# Fitting a nanobody to the strands of a NifU family protein

A surface made mostly of β-strands poses an awkward chemical problem when isoleucines and tyrosines lie among acidic and basic side chains. A binder has to cover the greasy parts without leaving nearby charges cut off from both water and a partner. That was the situation on this target, a NifU family protein from Thermoprotei (possibly one domain of it), and the binder was a 112-residue nanobody.

Target sequence: MKNLRILAEEVAKIYNEKRAPEANLEIINVDETSSSVIVRITGSFCRTCGVDDWIVDYLYELKEKGIDAKLEDYYIDYEKEEAIAKFVVLGTKEND

Starting nanobody: EVQLVESGGGLVQAGGSLRLSCVASGIDVEDSLLAWYRQPPGNERDWVATIYGRLLLYADSVKGRFTVSRDNAKNTLYLQMNSLEPEDTATYYCWDVDNDIWGQGTLVTVSS

Computed backbone of the complex, before any changes:
């Protein structure tokens, strides 16, 4: 998918503006061919109830920017206070 | 010092299989965020797979054909490649994401 890395990084910045330092998100990988984004989220959010909600919040921010996506899979390492998640973009067009 | 050394590449016929190894030192593969990438001739590096804890992630182009695993006792990451296609021809690298360390690569050539 064209310019996915740019969009994913913009949304990561928005995510972090609203949620750091409790959750800080960085882009690990963007695969334009499969339209996937792998992120790492670090912080004290791993000690809260509803840890999954912090991960799904990236999906929410993507949708706010007109990017339809789904959360495909994730893993939480509670000792390291981090999560790894893969999102798959289903579409990016809001208008025409 | 973190070092990654890939091996197991070679020439194989389409439909064949190979297993690549990435021997690590300076880190524990069990506790590390690791990835396989490949660089086809004349192209940029493409993501192949990522492993962290029990999480296994694959690019769509290799899903169902490639399997990542590790042997913690040997501190080695593996990439089992089955049903190889000419499009899989590339130099394969393992990558330690946190330390930003790459191996030297191992060449896989798939002939039709």
């Amino acid at each position: 998918m064209k310019n996915l890395r740019i969009l994913a990084e913009e949304v990561a910045k928005i995510y972090n503006e609203k949620r750091a330092p409790e959750a800080n998100l960085e882009i690990i990988n963007v695969d334009e061919t499969s339209s996937s984004v792998i992120v790492r989220i670090t912080g004290s959010f791993c000690r809260t109830c509803g840890v999954d909600d912090w991960i799904v919040d990236y999906l929410y921010e993507l949708k706010e920017k007109g990017i339809d996506a789904k959360l495909e899979d994730y893993y939480i390492d509670y000792e390291k206070e981090e999560a790894i998640a893969k999102f798959v973009v289903l579409g990016t067009k809001e208008n025409d | 010092e973190v070092q990654l050394v890939e091996s197991g590449g070679g020439l194989v016929q389409a439909g064949g299989s190979l297993r690549l190894s990435c021997v690590a030192s300076g880190i524990d593969v069990e506790d590390s965020l690791l990835a396989w990438y490949r660089q086809p001739p004349g192209n940029e590096r493409d993501w192949v797979a990522t492993i962290y804890g029990r999480l296994l992630l694959y690019a769509d182009s290799v899903k169902g054909r490639f399997t990542v695993s590790r042997d913690n006792a040997k501190n080695t990451l593996y990439l089992q490649m089955n049903s190889l296609e000419p499009e899989d021809t590339a130099t394969y690298y393992c990558w330690d994401v946190d330390n930003d360390i790459w191996g030297q690569g191992t060449l896989v050539t798939v002939s039709s």

All structures here were computed, and the verdicts came from predicted interface quality, with no affinity ever measured. Numbering runs sequentially along each chain, without an antibody scheme. A script chose the changes, and each design was compared with the template, meaning the best design up to that point.

## Design 1: L55I/A59S

The binder's L55, in CDR2, lay against target D73, Y74, Y75 and I84, while framework A59 only grazed target D31. The pair was predicted to diminish binding sharply. No reliable complex emerged. Isoleucine branches closer to the backbone than leucine and may have fitted poorly, though the serine could have contributed.

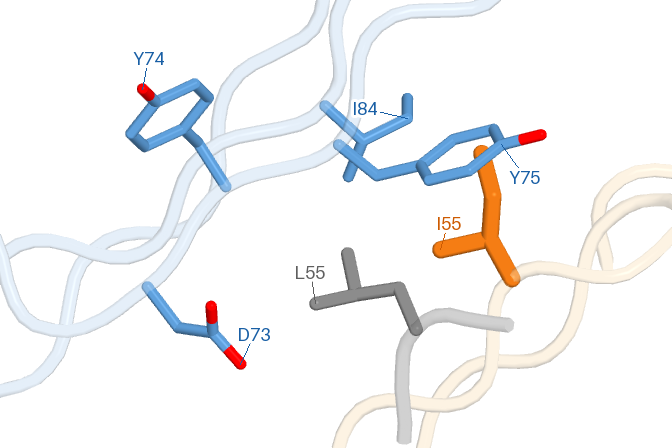
L55I beside target D73, Y74, Y75 and I84, with the old side chain in gray, the new one in orange and target residues in blue. These views use one predicted model apiece and draw its polar contacts as dashes; the text goes by what most predictions agree on, which may be fewer bonds.

## Design 2: L33N

In CDR1, L33 made only glancing contact with target I28, R40 and I84. Asparagine here brought a large drop in predicted binding. The nanobody could no longer be placed with confidence, suggesting that this leucine mattered more than its light contacts implied, perhaps by supporting the binding loops.

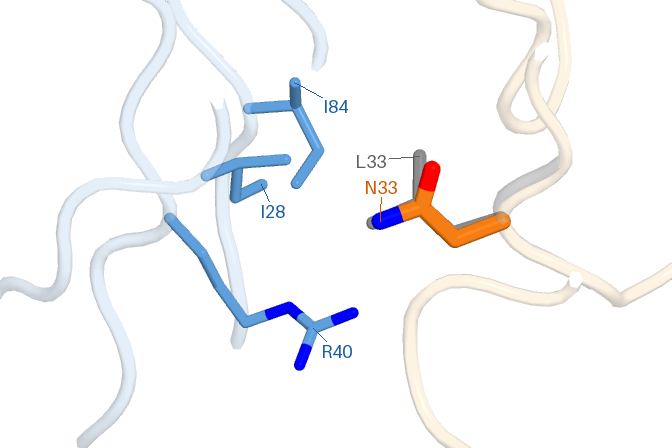
L33N overlaid on the template's pose, with target I28, R40 and I84.

## Design 3: G53D/D98N

G53 in CDR2 brushed target Y75, and D98 in CDR3 formed a salt bridge with target R40. Together the changes were predicted to diminish binding greatly. The docking became uncertain. Adding a carboxylate near an acidic stretch of the target and neutralizing R40's partner were both plausible causes.

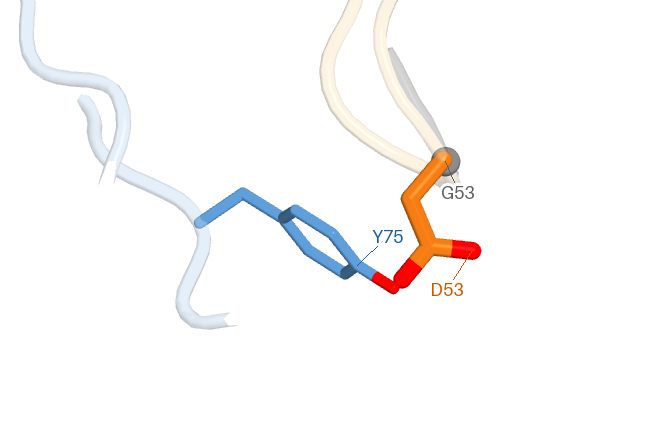
G53D overlaid on the template's pose, with target Y75.

## Design 4: R54N/L57V/D98V

On CDR2, R54 rested on target Y75 and L57 on target I38 and K86, while D98 paired with target R40. Predicted binding fell steeply. With no dependable pose, the loss could not be divided between the shortened CDR2 side chains and the missing charge at 98.

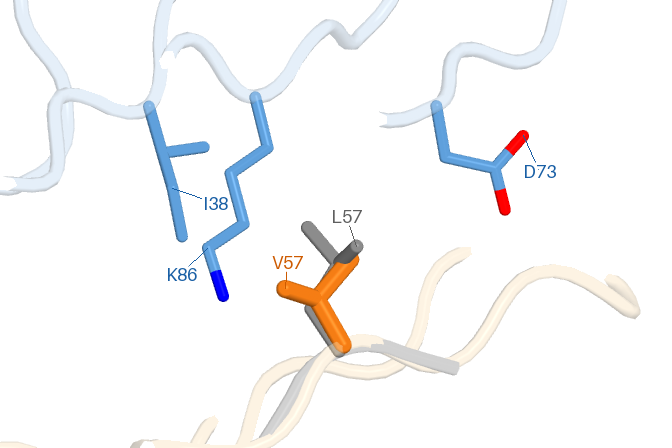
L57V overlaid on the template's pose, with target I38, D73 and K86.

## Design 5: Y58M

Y58 in CDR2 had a backbone hydrogen bond to target K86. Methionine was predicted to diminish binding severely. The model gave no trustworthy arrangement, and the contacts did not explain why, since methionine offers the same backbone groups.

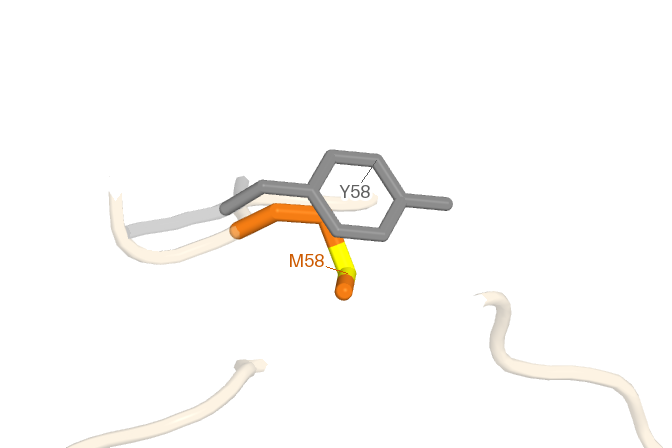
Y58M, with no target residue close enough to be drawn.

## Design 6: D28T/R54E/V97H

The binder's D28, in CDR1, had no steady target contact. R54 lay on target Y75, and V97 in CDR3 on target I28. Predicted binding was essentially unchanged, so the starting nanobody remained the template.

E54 and H97 kept the same partners and T28 stayed clear, although binder Y52 lost its hydrogen bond to target D77. These positions seemed fairly tolerant, even of a charge reversal, unless opposing effects cancelled.

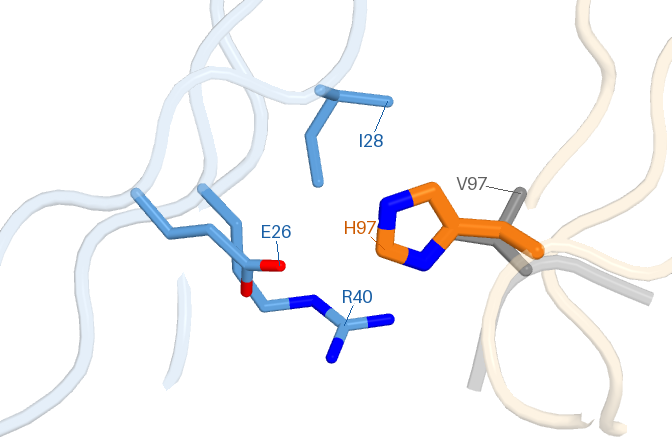
V97H near target E26, I28 and R40.

## Design 7: G53F/L57F/Y58M

Within CDR2, G53 skimmed target Y75, L57 covered target I38 and K86, and Y58 bonded to K86 through its backbone. This combination was predicted to boost binding greatly and became the template.

F53 now lay on target Y75 and D77, and F57 reached target D73 and A85 as well as I38 and K86. M58 was left with only a faint contact to K86. Binder D60 gained a backbone hydrogen bond to target S34, while binder Y52 lost its bond to D77 and binder K63 its salt bridge to target E72.

The broad rings probably covered the strands well enough to outweigh those losses, though neither was tested alone. Y58M had been unfavorable by itself, so its effect apparently depended on its neighbors.

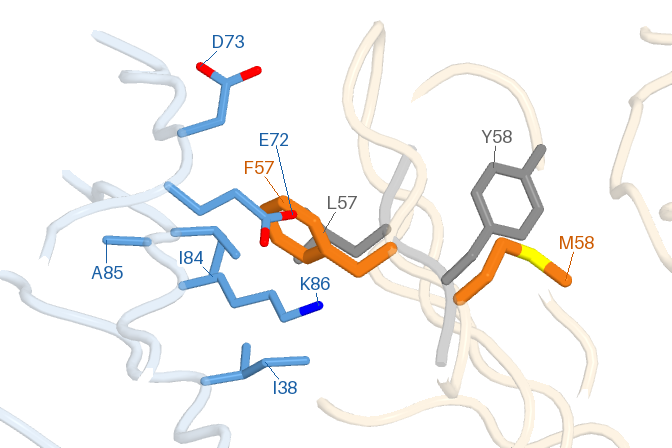
L57F and Y58M with target I38, E72, D73, I84, A85 and K86.

## Design 8: L33I

In the new template, L33 sat against target I84. Its isomer was predicted to diminish binding heavily. No convincing complex formed in the model. Since both asparagine and an equally greasy residue had fared poorly, leucine's particular shape probably mattered.

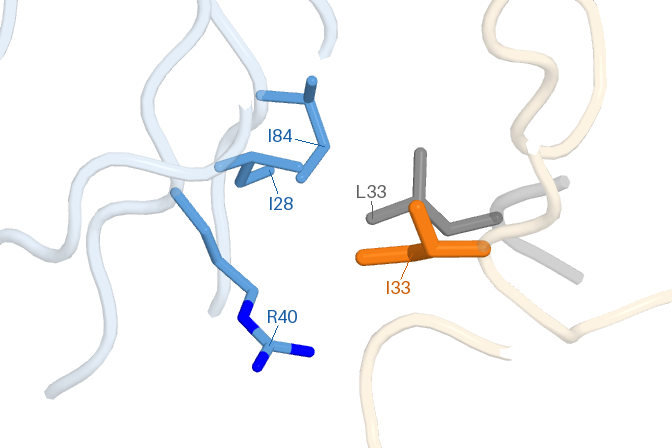
L33I beside target I28, R40 and I84.

## Design 9: T50A/Y52H/D98Y

In CDR2, T50 lightly touched target I38, while Y52 contacted target Y75, E82 and I84 and hydrogen-bonded to E82. D98 paired with target R40 but also sat near the like charge of E82. The result was a major loss of predicted binding. The pose was unresolved, and either the smaller ring at 52 or the removed salt bridge could have contributed, as could the alanine.

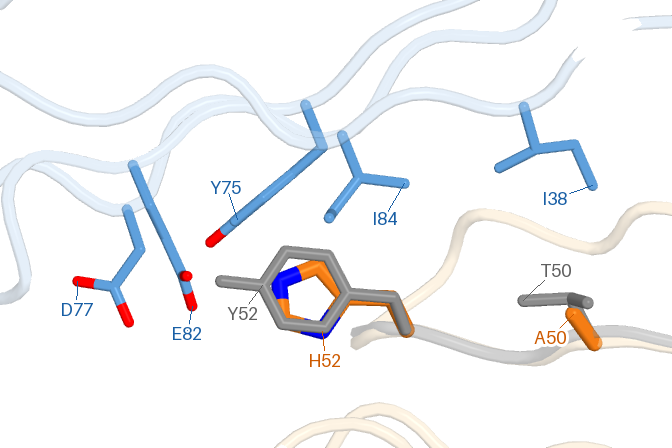
Y52H and T50A overlaid on the template's pose, with target I38, Y75, D77, E82 and I84.

## Design 10: Y52H

Here only Y52 changed, the ring that lay on target Y75, E82 and I84 and donated a hydrogen bond to E82. Histidine alone was predicted to diminish binding sharply. Again the placement was unreliable, so this change could have sufficed to explain design 9. A smaller, more polar ring likely made a poorer cover for Y75 and I84.

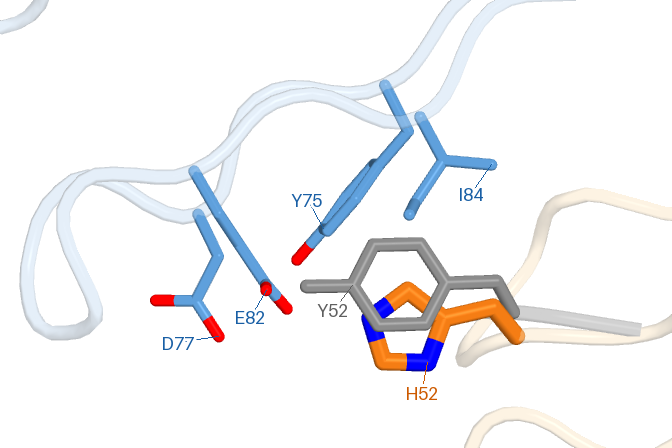
Y52H with target Y75, D77, E82 and I84.

## Design 11: L55W/V97W

L55 nestled against target D73, Y74, Y75 and I84, and V97 touched target I28. With tryptophan at both positions, predicted binding dropped a long way. No credible docking remained. Crowding was a reasonable guess, but the pair did not show which ring was responsible.

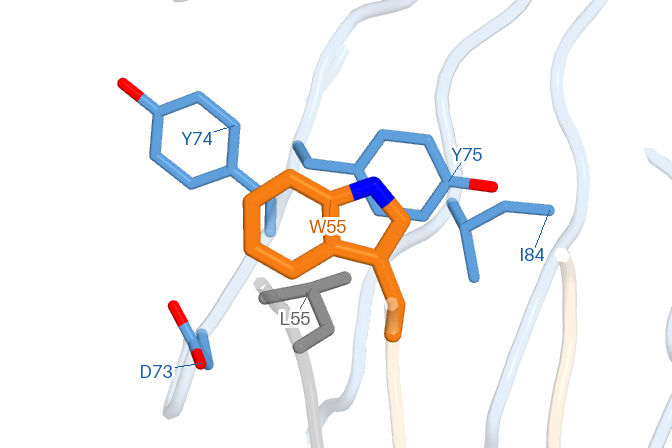
L55W against target D73, Y74, Y75 and I84.

## Design 12: Y52F

This change removed the hydroxyl from Y52, which hydrogen-bonded to target E82 while its ring met target Y75 and I84. It was predicted to boost binding and was carried forward.

F52 lay against target Y75, D77, E82 and I84. Elsewhere, binder D31 gained a salt bridge with target K80, and binder D60 lost its backbone bond to target S34. Taken with the histidine result, this suggested that the six-membered hydrophobic ring was the valuable part. The hydrogen bond may not have repaid the cost of stripping water from the hydroxyl.

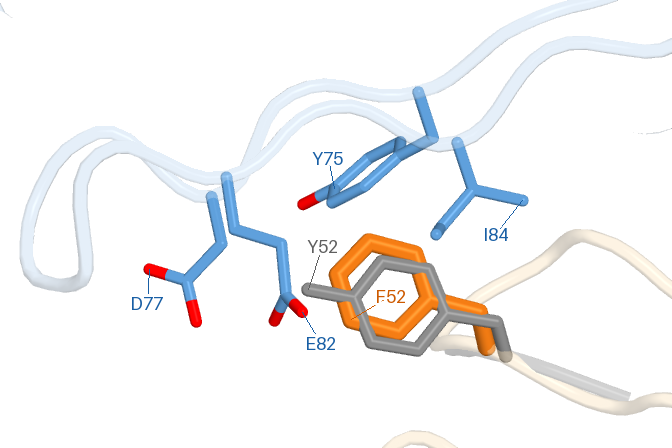
Y52F with target Y75, D77, E82 and I84.

## Design 13: S32W/L55I/F57M

S32 in CDR1 grazed target K80, L55 contacted target D73, Y74, Y75 and I84, and F57 spanned target I38, D73 and K86. The trio was predicted to diminish binding greatly. Its position on the target was left in doubt. L55I was a suspect shared with design 1, but added bulk at 32 or the lost ring at 57 might also have hurt.

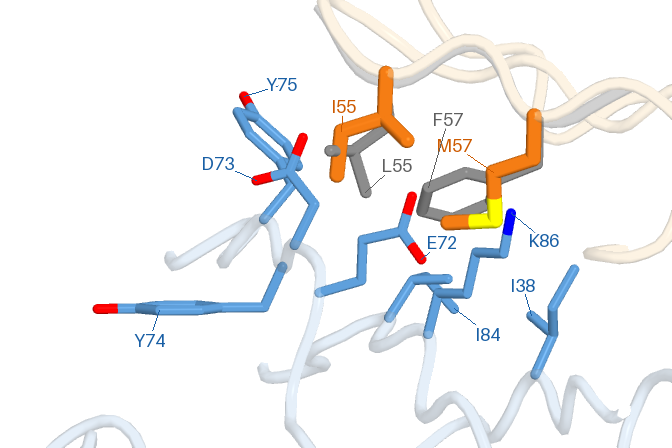
L55I and F57M with target I38, E72, D73, Y74, Y75, I84 and K86.

## Design 14: L33V/F52M/F57Y

L33 touched target I28 and I84, F52 covered target Y75, D77, E82 and I84, and F57 lay on target I38, D73 and K86. Predicted binding declined drastically. The model settled on no firm pose. Although each swap looked conservative, together they altered much of the nonpolar contact surface, and none could be singled out.

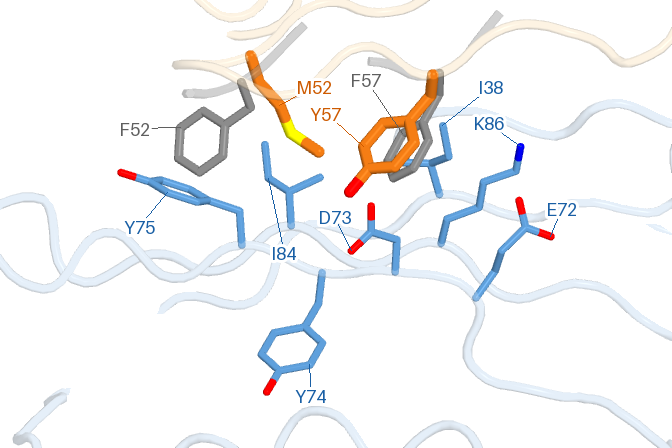
F57Y and F52M with target I38, E72, D73, Y74, Y75, I84 and K86.

## Design 15: D31K/V97G

The binder's D31, in CDR1, held target K80 through a backbone hydrogen bond and a salt bridge. V97 by now only brushed target R40. The two changes were predicted to boost binding, making this design the template.

K31 kept the backbone bond, and binder D98 took over the salt bridge to K80. G97 formed a backbone hydrogen bond to R40, while binder D60 lost contact with target S34. Glycine's flexibility may have let CDR3 settle closer to both basic residues, but its effect was not separated from the lysine's.

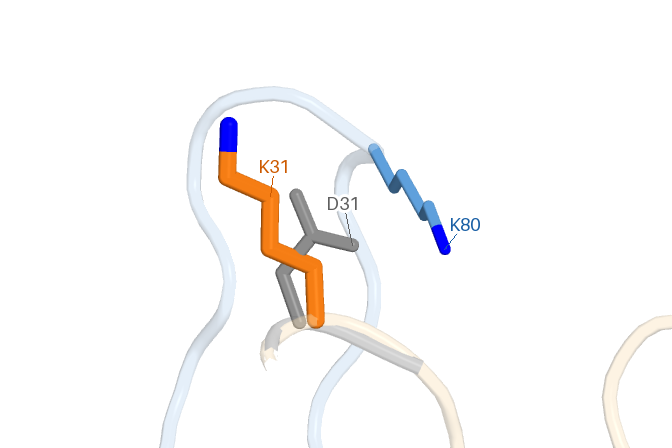
D31K beside target K80.

## Design 16: L55W

L55 still sat against target D73, Y74, Y75 and I84. On its own, tryptophan was predicted to diminish binding severely. The complex could not be modelled reliably. This supported the crowding explanation for design 11, as the space seemed to suit leucine but not an indole.

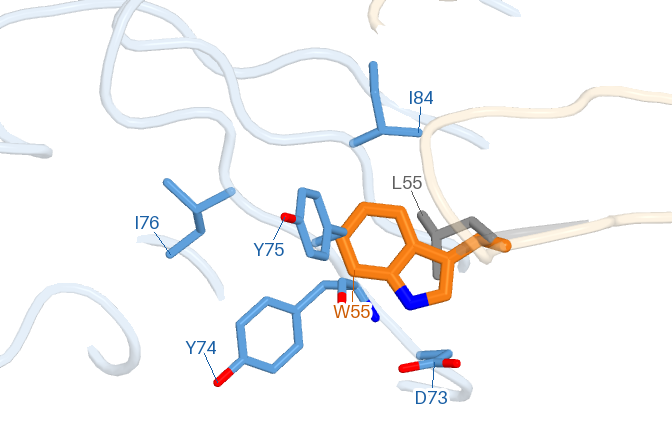
L55W overlaid on the template's pose, with target D73, Y74, Y75, I76 and I84.

## Design 17: F53D

F53 rested on target Y75 and D77. Aspartate caused a large fall in predicted binding, and the template stayed.

D53 still touched Y75 and hydrogen-bonded to it, but no longer contacted D77. Binder R54 lost a salt bridge to target D73 and a hydrogen bond to the backbone of target Y74, while binder W95 gained contact with target I28. Reduced coverage and repulsion from D77 probably shifted CDR2, and the new contacts did not compensate.

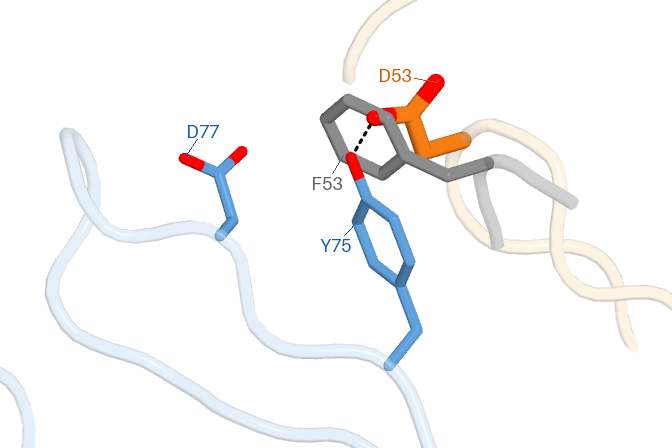
F53D with target Y75 and D77.

## What this target wants from a binder

Design 15 was the best overall, carrying D31K, Y52F, G53F, L57F, Y58M and V97G. Its interface was modelled with confidence, and its predicted binding was far better than that of the starting nanobody.

Final nanobody: EVQLVESGGGLVQAGGSLRLSCVASGIDVEKSLLAWYRQPPGNERDWVATIFFRLLFMADSVKGRFTVSRDNAKNTLYLQMNSLEPEDTATYYCWDGDNDIWGQGTLVTVSS

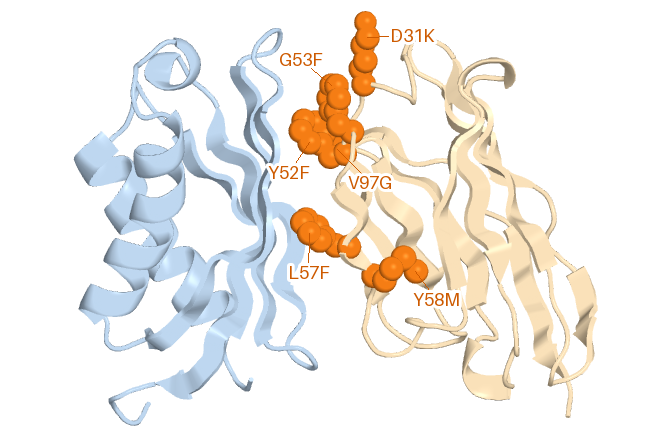
The whole final complex, with the target in pale blue, the binder in pale orange and side chains that differ from the start as orange spheres.

The predictions favored a largely hydrophobic CDR2 laid across the strands, with phenylalanine at 52 and 53 over target Y75 and D77, and at 57 over target I38, D73 and K86. The evidence for 57 came only from combined changes. Leucine was preferred at 33 and 55, both touching target I84. Framework W47 and Y37 were never varied, and contacted target I38 and N29 respectively.

Around that core, the favored design paired binder R54 with target D73 and binder D98 with target R40 and K80, with backbone hydrogen bonds from K31 to K80 and G97 to R40. Position 54 had tolerated glutamate earlier. Every design that replaced D98 fared poorly, though always alongside other changes.

The predictions argued against asparagine or isoleucine at 33, histidine at 52, aspartate at 53 and tryptophan at 55. In the core, they favored well-fitted nonpolar side chains over additional hydrogen bonds.